The target was a cystatin domain-containing protein from Bursaphelenchus.

Target sequence: MVGGAMCGGYTEQDPNSAEFKPWVEKAVHNYNKQANHANLHRLVKVHSLHTQVVAGTNYKIKFDVGETNKKNNGNEQINGDEDVSNVKTVTAVIFHQPWTNTEEYKFE

Starting antibody Fv, numbered sequentially along each chain: VH: EVKLEESGGGLVQPGGSMKLSCVASRFTEDIVLMNWVRQSPEKGLEWVAQILSEMFNSATHYAESVKGRFTISRDDSKSSVYLQMNNLRAEDTGIYYCTGNAFDNWGQGTLVTVSA VL: DIVMTQAAPSVPVTPGESVSISCRSSKSHNDPGYPIELYWFLQRPGQSPQLLIYRVSNRASGVPDRFSGSGSGTAFTLRISRVEAEDVGVYYCMQMLERQTTFGAGTKLELK

A model of the two together, with the target as the first chain:
């Protein structure tokens, strides 16, 4: 729903581009950081990335993650080729305002 | 189309307090932040404060000139944003506007006059 | 503190002319990977400011294509081709940089 469309709407972007791929990576990283799952999840697929011009940029990223055998304890890292289970779809909403050093993540 | 309307301005003495309101015709999930901007003949347009949506814990930021004196807040059940202004000074005189997201939607403004 | 300078306080214009309005920042935004948050507003007499251009060159919704923005570094320009009577008012630039949101003092476009 686009009530008050004068604020700039969401624009679809290429999530694989050099400009936006880092945001997908940040979304997955922060998903693991905020989640209380025992094992790290890795990116399986990106469905979409949208941006909205605010005072700053708001990102909405829909992607699939899968659970790996690696522990979510700060000592292990995702390589990107791990076997996965329990694949699920997550939407990240990210508010970024560089000049105030603000970067906030929410997951739906 | 979201319409914004400010209210609560008026005449106040230095050192006094005043609370401004901004009512949106509706809040939508696409409204990520709201701002207060003021305008005076002496200083022109000045950004005052911003507040993020409840999704982002209603986080706030202020211009240095108002830190410690002004508090921005919101009540999403009433589609409203507020500006509590304390210890007012003559230089706070101006028309106060609320604006959304990318400064692409402005109310009509409410006049605040701080005069001894 | 960052200062936004609009050197011309007013510009007289005849309808049909094209004009340019300049804005300079005291500090360059040169951070690769982030957009330049430079905006232009029009305030018509008795009205609130209206967004014209966001992020240097993008027209806001409903803004005619005779308005265009350009610039980089510290220097930015709003160009209005074939000025119309309703374009009269004060034009402001604004920049968000280094924890500051700063407006220029405005340039008044007047019919002559």
């Amino acid at each position: 729903m686009v009530g008050g469309a004068m604020c700039g709407g969401y624009t679809e972007q290429d999530p694989n581009s050099a400009e936006f791929k880092p945001w997908v990576e940040k979304a997955v990283h922060n998903y693991n950081k905020q989640a209380n799952h025992a094992n790290l999840h890795r990116l399986v697929k990106v469905h979409s990335l949208h941006t909205q011009v605010v005072a700053g940029t708001n990102y909405k990223i829909k992607f699939d993650v899968g659970e790996t055998n690696k522990k979510n304890n700060g000592n292990e890292q995702i390589n990107g080729d791990e076997d996965v289970s329990n694949v699920k779809t997550v939407t990240a909403v990210i508010f970024h305002q560089p000049w105030t050093n603000t970067e906030e993540y929410k997951f739906e | 189309e979201v319409k914004l309307e400010e209210s609560g301005g008026g005449l106040v003495q230095p050192g006094g307090s005043m609370k401004l309101s901004c009512v949106a015709s509706r809040f939508t999930e696409d409204i990520v932040l709201m701002n207060w901007v003021r305008q005076s003949p002496e200083k022109g347009l000045e950004w005052v404060a911003q507040i993020l949506s409840e999704m982002f814990n209603s986080a706030t930021h202020y211009a240095e000139s108002v830190k410690g004196r002004f508090t921005i807040s919101r009540d999403d059940s009433k589609s409203s944003v507020y500006l509590q202004m304390n210890n007012l000074r003559a230089e706070d005189t101006g028309i106060y506007y609320c604006t959304g997201n990318a400064f692409d939607n402005w109310g009509q403004g409410t006049l605040v006059t701080v005069s001894a | 503190d960052i200062v936004m300078t609009q050197a011309a306080p007013s510009v007289p214009v005849t309808p049909g002319e094209s004009v340019s309005i300049s804005c300079r920042s005291s500090k360059s935004h040169n951070d690769p990977g982030y957009p330049i948050e430079l905006y232009w507003f029009l305030q018509r007499p008795g009205q609130s400011p209206q967004l014209l251009i966001y992020r240097v060159s993008n027209r806001a919704s409903g803004v005619p294509d005779r308005f265009s923005g350009s610039g980089s570094g510290t220097a930015f320009t709003l160009r209005i081709s074939r000025v119309e009577a309703e374009d009269v008012g004060v034009y402001y630039c604004m920049q968000m940089l280094e924890r500051q949101t700063t407006f220029g003092a405005g340039t008044k476009l007047e019919l002559k």

All structures and binding changes described here were computational predictions, not laboratory measurements.

The first variant combined heavy-chain V32I in CDR-H1 with light-chain T101I in CDR-L3, and was predicted to improve binding. Ile32 kept valine's contacts with target Val54, Asn58 and Phe95. Ile101 rested against target Trp99, which threonine had only grazed. Heavy-chain Asp30 also gained contact with target Tyr10, while light-chain Glu37 lost contact with Trp99. Extra hydrocarbon beside aromatic rings plausibly helped, though neither mutation was tested alone. This variant became the working design.

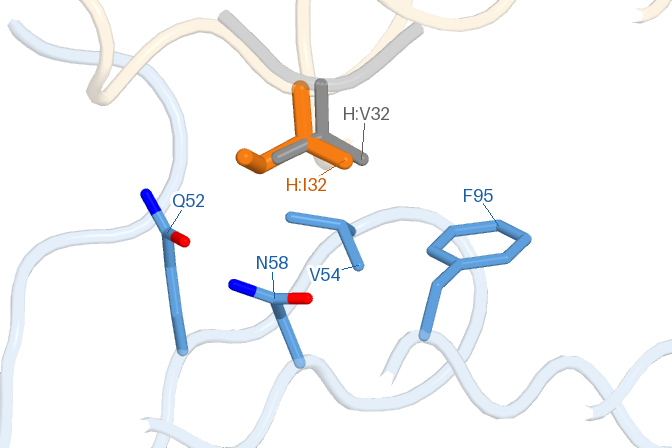
Heavy-chain V32I near target Val54, Asn58 and Phe95, with the old side chain in gray, the new one in orange and target residues in blue. Dashes in these pictures mark polar contacts in a single prediction; the text follows the consensus of the predictions, so the two can differ.

Heavy-chain I32P and F56L, together with light-chain Y34L, were predicted to impair binding severely. No reliable pose emerged, and the variant was discarded. In the working design, Phe56 of CDR-H2 covered target Val93, Phe95, Glu104 and Lys106, while Tyr34 of CDR-L1 lay against target His96 and Pro98. Removing both rings may have thinned the interface, and proline may have distorted CDR-H1.

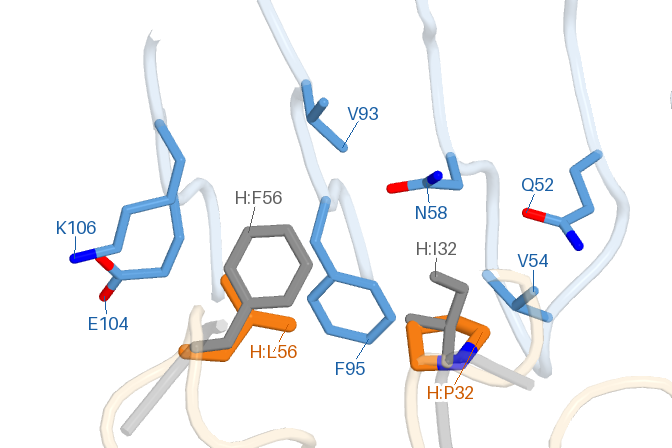
Heavy-chain F56L and I32P, overlaid on the earlier pose, near target Val54, Asn58, Val93, Phe95, Glu104 and Lys106.

On its own, heavy-chain L33F in CDR-H1 was predicted to be very harmful. Leucine had fitted against target Val54, Ala55 and Phe95, where a loop lies beside a strand. With phenylalanine, the complex could not be modelled confidently. Both side chains are hydrophobic, so the likelier problem was shape, with a broad, rigid ring replacing a compact branch. Leucine was retained.

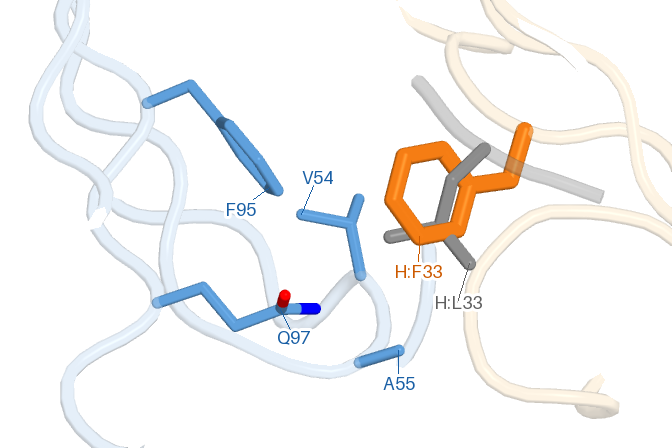
Heavy-chain L33F beside target Val54, Ala55, Phe95 and Gln97.

A variant carrying heavy-chain D30F and L33G with light-chain E37K was predicted to impair binding greatly and was set aside. Asp30 of CDR-H1 had hydrogen-bonded to target Tyr10 and, through its backbone, to target Gln52. Glu37 of CDR-L1 had bonded to the backbone of target Gly56. The mutations removed a polar group, stripped away leucine's nonpolar surface and reversed a charge. Without a dependable pose, their effects could not be separated.

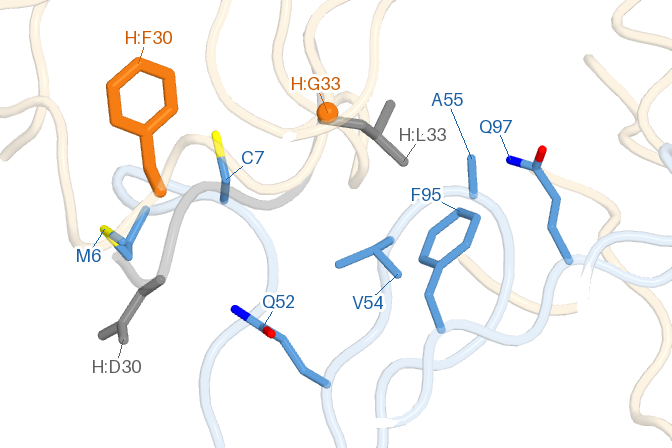
Heavy-chain D30F and L33G, overlaid on the earlier pose, near target Gln52, Val54, Ala55 and Phe95.

Light-chain E37P and R99H were together predicted to be highly harmful, and neither was kept. Arg99 of CDR-L3 had formed a backbone-to-backbone hydrogen bond with target Trp99 and a further bond to the backbone of target Thr100. The variant had no trustworthy pose. Proline could not have reproduced the Glu37 bond to target Gly56 and may have strained its loop, although histidine could also have contributed.

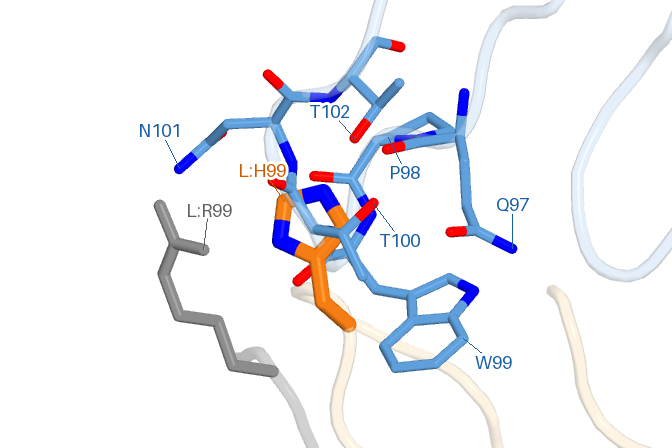
Light-chain R99H, overlaid on the earlier pose, near target Pro98, Trp99 and Thr100.

The combination of heavy-chain L33Y and L52Y with light-chain Y54L was predicted to impair binding sharply. Leu33 and the CDR-H2 residue Leu52 had both leaned on target Phe95, while the framework residue Tyr54 had met target Val53. Two added rings may have crowded Phe95, consistent with the L33F result, but no convincing pose was available to show it. The working design stayed as it was.

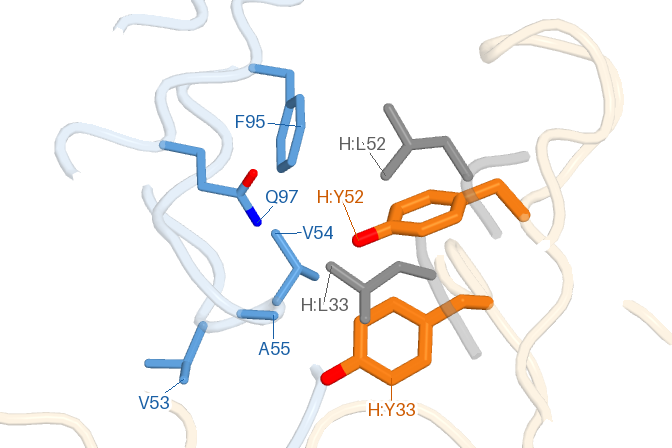
Heavy-chain L33Y and L52Y near target Val53, Val54, Ala55 and Phe95.

Light-chain E37Q was predicted to be harmless, with no clear benefit. Glutamate's hydrogen bond to the backbone of target Gly56 gave way to a glancing contact from glutamine. Neither that bond nor the negative charge therefore seemed essential, which suggested that their loss alone did not explain the variants containing E37K and E37P. The mutation was not adopted.

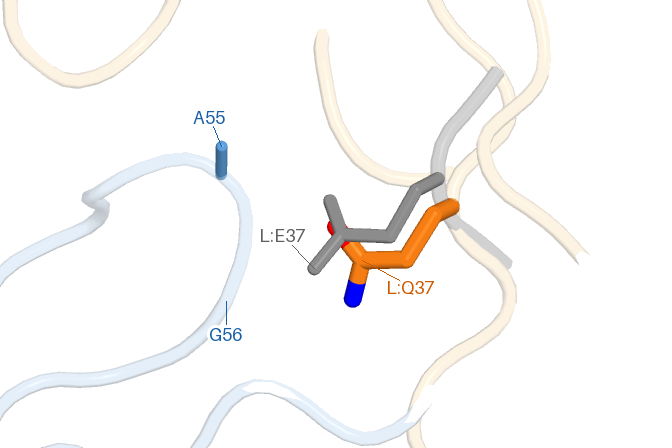
Light-chain E37Q beside target Ala55 and Gly56.

Heavy-chain N57F in CDR-H2 was predicted to be neutral. Phenylalanine settled against target Lys106, which asparagine had scarcely reached, but neighbouring heavy-chain Phe56 lost contact with target Val93. A ring can pair well with the hydrocarbon stem of lysine, yet here one contact may simply have been traded for another. Asparagine stayed.

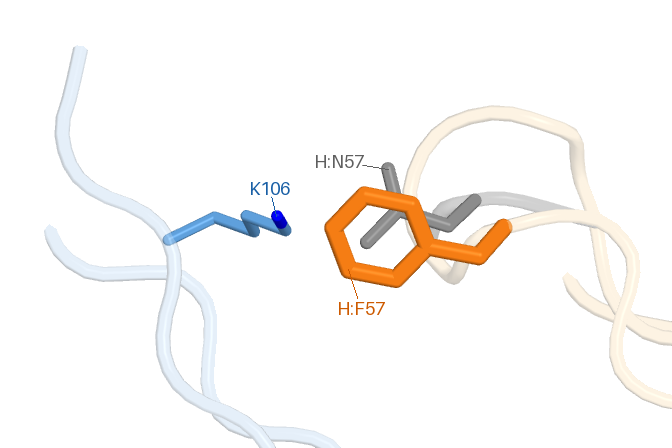
Heavy-chain N57F beside target Lys106.

Heavy-chain N101G in CDR-H3, joined by light-chain Y34D and R99N, was predicted to be helpful. Gly101 gave up asparagine's contact with target Val54 but preserved the backbone-to-backbone bond with target Ala55. Asn99 likewise kept the backbone bond with target Trp99 while losing the one to Thr100. Asp34 still touched target Pro98 but no longer His96, and heavy-chain Ile32 drew away from target Val54 and Asn58.

These losses did not account for the gain. Smaller side chains may have let the backbones meet with less strain, but no single mutation could be credited. All three entered the working design.

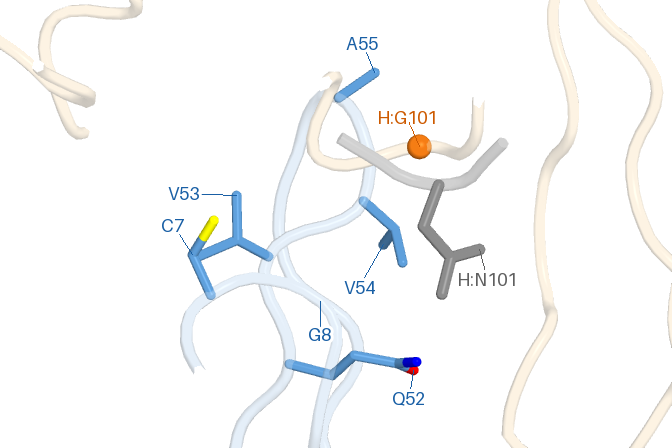
Heavy-chain N101G near target Val53, Val54 and Ala55.

Heavy-chain I32M, L33T and D104I were jointly predicted to be very harmful and were dropped. Ile32 and Leu33 had shared target Phe95, Leu33 had also met Val54, and Asp104 of CDR-H3 had lain against target Cys7. The variant could not be placed reliably. Threonine offered less nonpolar surface than leucine, and isoleucine lacked aspartate's ability to bond with the exposed backbone around Cys7, so several causes were plausible.

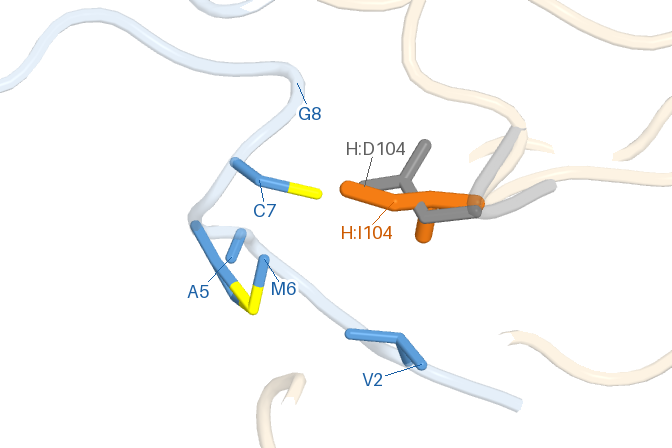
Heavy-chain D104I, overlaid on the earlier pose, near target Met6, Cys7 and Gly8.

Light-chain G33Y in CDR-L1 was predicted to improve binding and was carried into the working design. Neither glycine nor tyrosine made any persistent contact with the target, so the contacts offered no explanation. Replacing glycine restricts a backbone's freedom, and the mutation may have steadied the loop that presents light-chain Asp34 and Glu37.

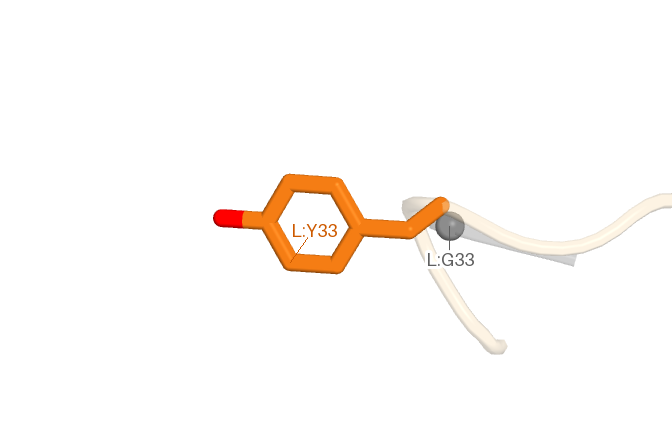
Light-chain G33Y, with no target residue close enough to be drawn.

Heavy-chain L52I was predicted to be harmless but no better, and was not retained. Isoleucine lay against target Phe95 as leucine had, suggesting that this position accepted either branching pattern. Elsewhere, heavy-chain Glu29 gained a salt bridge with target Lys60, and heavy-chain Asp104 gained a hydrogen bond to the backbone of target Gly8. Those polar additions brought no evident advantage.

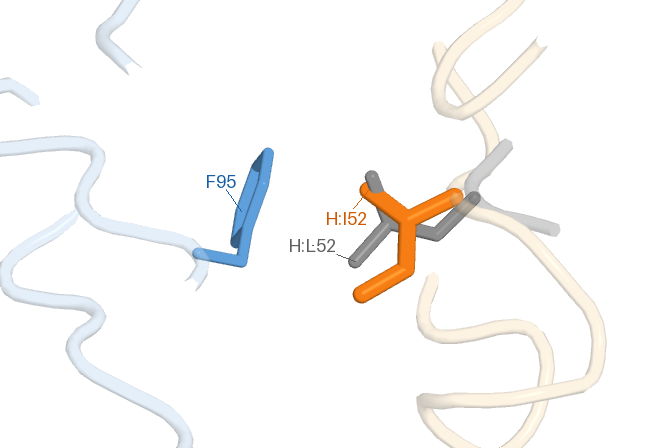
Heavy-chain L52I beside target Phe95.

A variant with heavy-chain D30Y and L33I plus light-chain S61H was predicted to impair binding greatly. Tyr30 kept aspartate's contact with target Tyr10 and its backbone bond to Gln52, lost Gly8, and spread onto Met6, Gly9 and Gln52. Ile33 met target Val54 and Phe95 as leucine had. In CDR-L2, His61 lost serine's faint contact with target Gly3 and Gly4.

The polar interactions gained with L52I also reappeared, along with a contact between heavy-chain Asp104 and target Cys7. This fuller interface did not explain the decline, and it showed that more contacts need not mean better predicted binding. The variant was discarded.

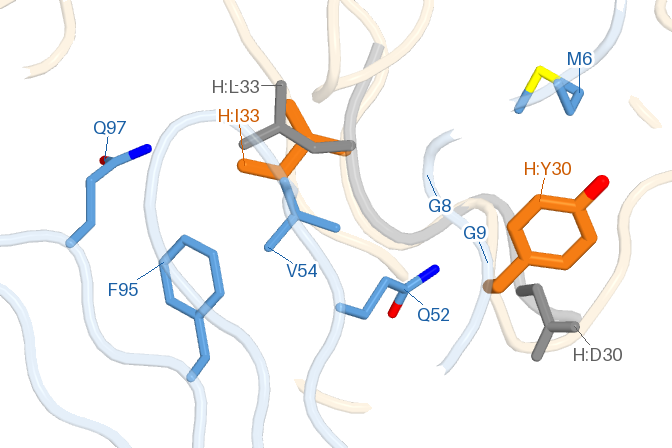
Heavy-chain D30Y and L33I near target Met6, Gly9, Gln52, Val54 and Phe95.

Heavy-chain N105I with light-chain Y54K was predicted to be harmful, and the pair was left out. Position 105 in CDR-H3 made no lasting target contact with either side chain. Lys54 only brushed target Val53, against which tyrosine had rested. Exchanging a ring for a flexible, charged side chain beside valine was the more visible explanation, although an indirect effect of N105I remained possible.

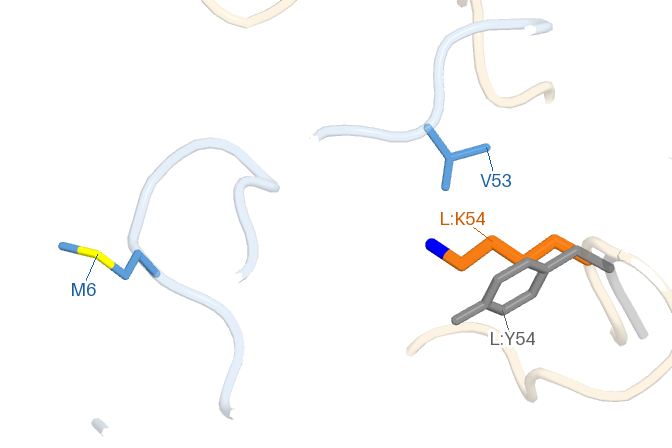
Light-chain Y54K near target Met6 and Val53.

The single mutation heavy-chain F56Q was predicted to impair binding severely, and no credible pose remained. Phenylalanine had spanned target Val93, Phe95, Glu104 and Lys106 on the face of the sheet. Although two of these residues are charged, their stems probably formed a largely nonpolar platform with the others, which glutamine would cover poorly. This also made F56L a plausible contributor to the earlier decline. Phenylalanine was kept.

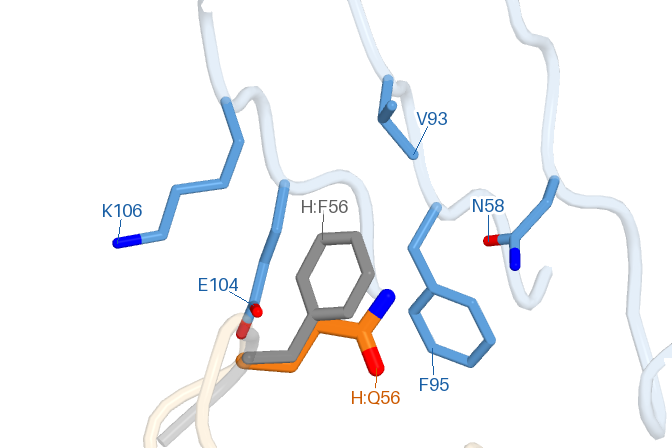
Heavy-chain F56Q near target Val93, Phe95, Glu104 and Lys106.

Heavy-chain Q50M and G101I were predicted to be strongly harmful together and were not adopted. Met50 in CDR-H2 still touched target Trp99 but lost glutamine's hydrogen bond to target Gln97. Ile101 kept the backbone bond with target Ala55 and added contact with Val54. Heavy-chain Trp47 lost contact with Trp99, while heavy-chain Ile32 regained target Asn58 and light-chain Leu51 and Tyr54 reached target Cys7. Leaving Gln97 without its partner, or adding bulk at position 101, may have outweighed the new contacts.

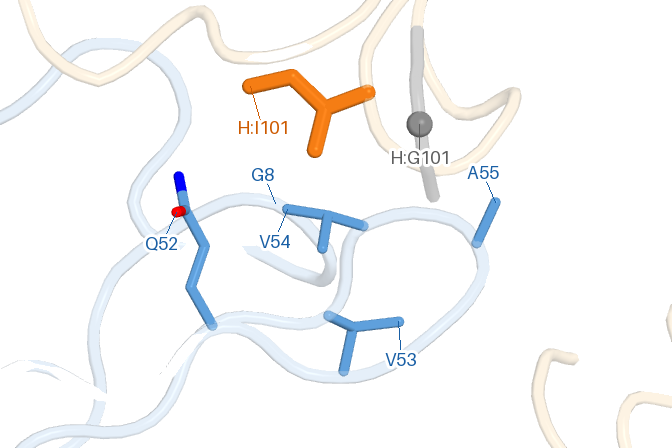
Heavy-chain G101I near target Val53, Val54 and Ala55.

The best design overall carried heavy-chain V32I and N101G with light-chain G33Y, Y34D, R99N and T101I. It had a confidently modelled interface and was predicted to bind far better than the starting antibody.

Final sequence: VH: EVKLEESGGGLVQPGGSMKLSCVASRFTEDIILMNWVRQSPEKGLEWVAQILSEMFNSATHYAESVKGRFTISRDDSKSSVYLQMNNLRAEDTGIYYCTGGAFDNWGQGTLVTVSA VL: DIVMTQAAPSVPVTPGESVSISCRSSKSHNDPYDPIELYWFLQRPGQSPQLLIYRVSNRASGVPDRFSGSGSGTAFTLRISRVEAEDVGVYYCMQMLENQITFGAGTKLELK

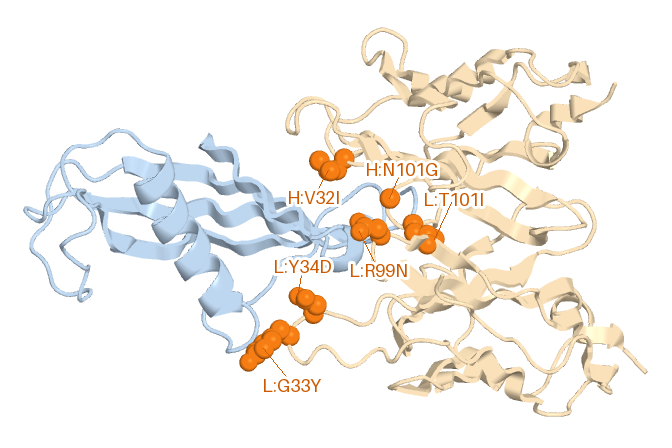
The whole final complex, with the target in pale blue, the antibody in pale orange and side chains that differ from the start as orange spheres.

The predictions favored a close nonpolar fit around target Phe95, supplied by heavy-chain Ile32, Leu33, Phe56 and either leucine or isoleucine at position 52. Single mutations argued most clearly against a ring at heavy-chain position 33 and glutamine at position 56. Target Trp99 was enclosed by heavy-chain Trp47 and Gln50 and light-chain Met96 and Ile101, while target Val53 was covered by heavy-chain Ala102 and light-chain Tyr54 and Arg55.

The favored designs also kept backbone bonds from heavy-chain position 101 to target Ala55 and from light-chain position 99 to target Trp99, with small side chains sufficing at both. Combined mutations suggested, less firmly, preserving the heavy-chain Gln50 bond to target Gln97 and avoiding lysine at light-chain position 54. Tyrosine was preferred to glycine at light-chain position 33 despite lying away from the target, whereas adding bulk or peripheral contacts gave no dependable predicted gain.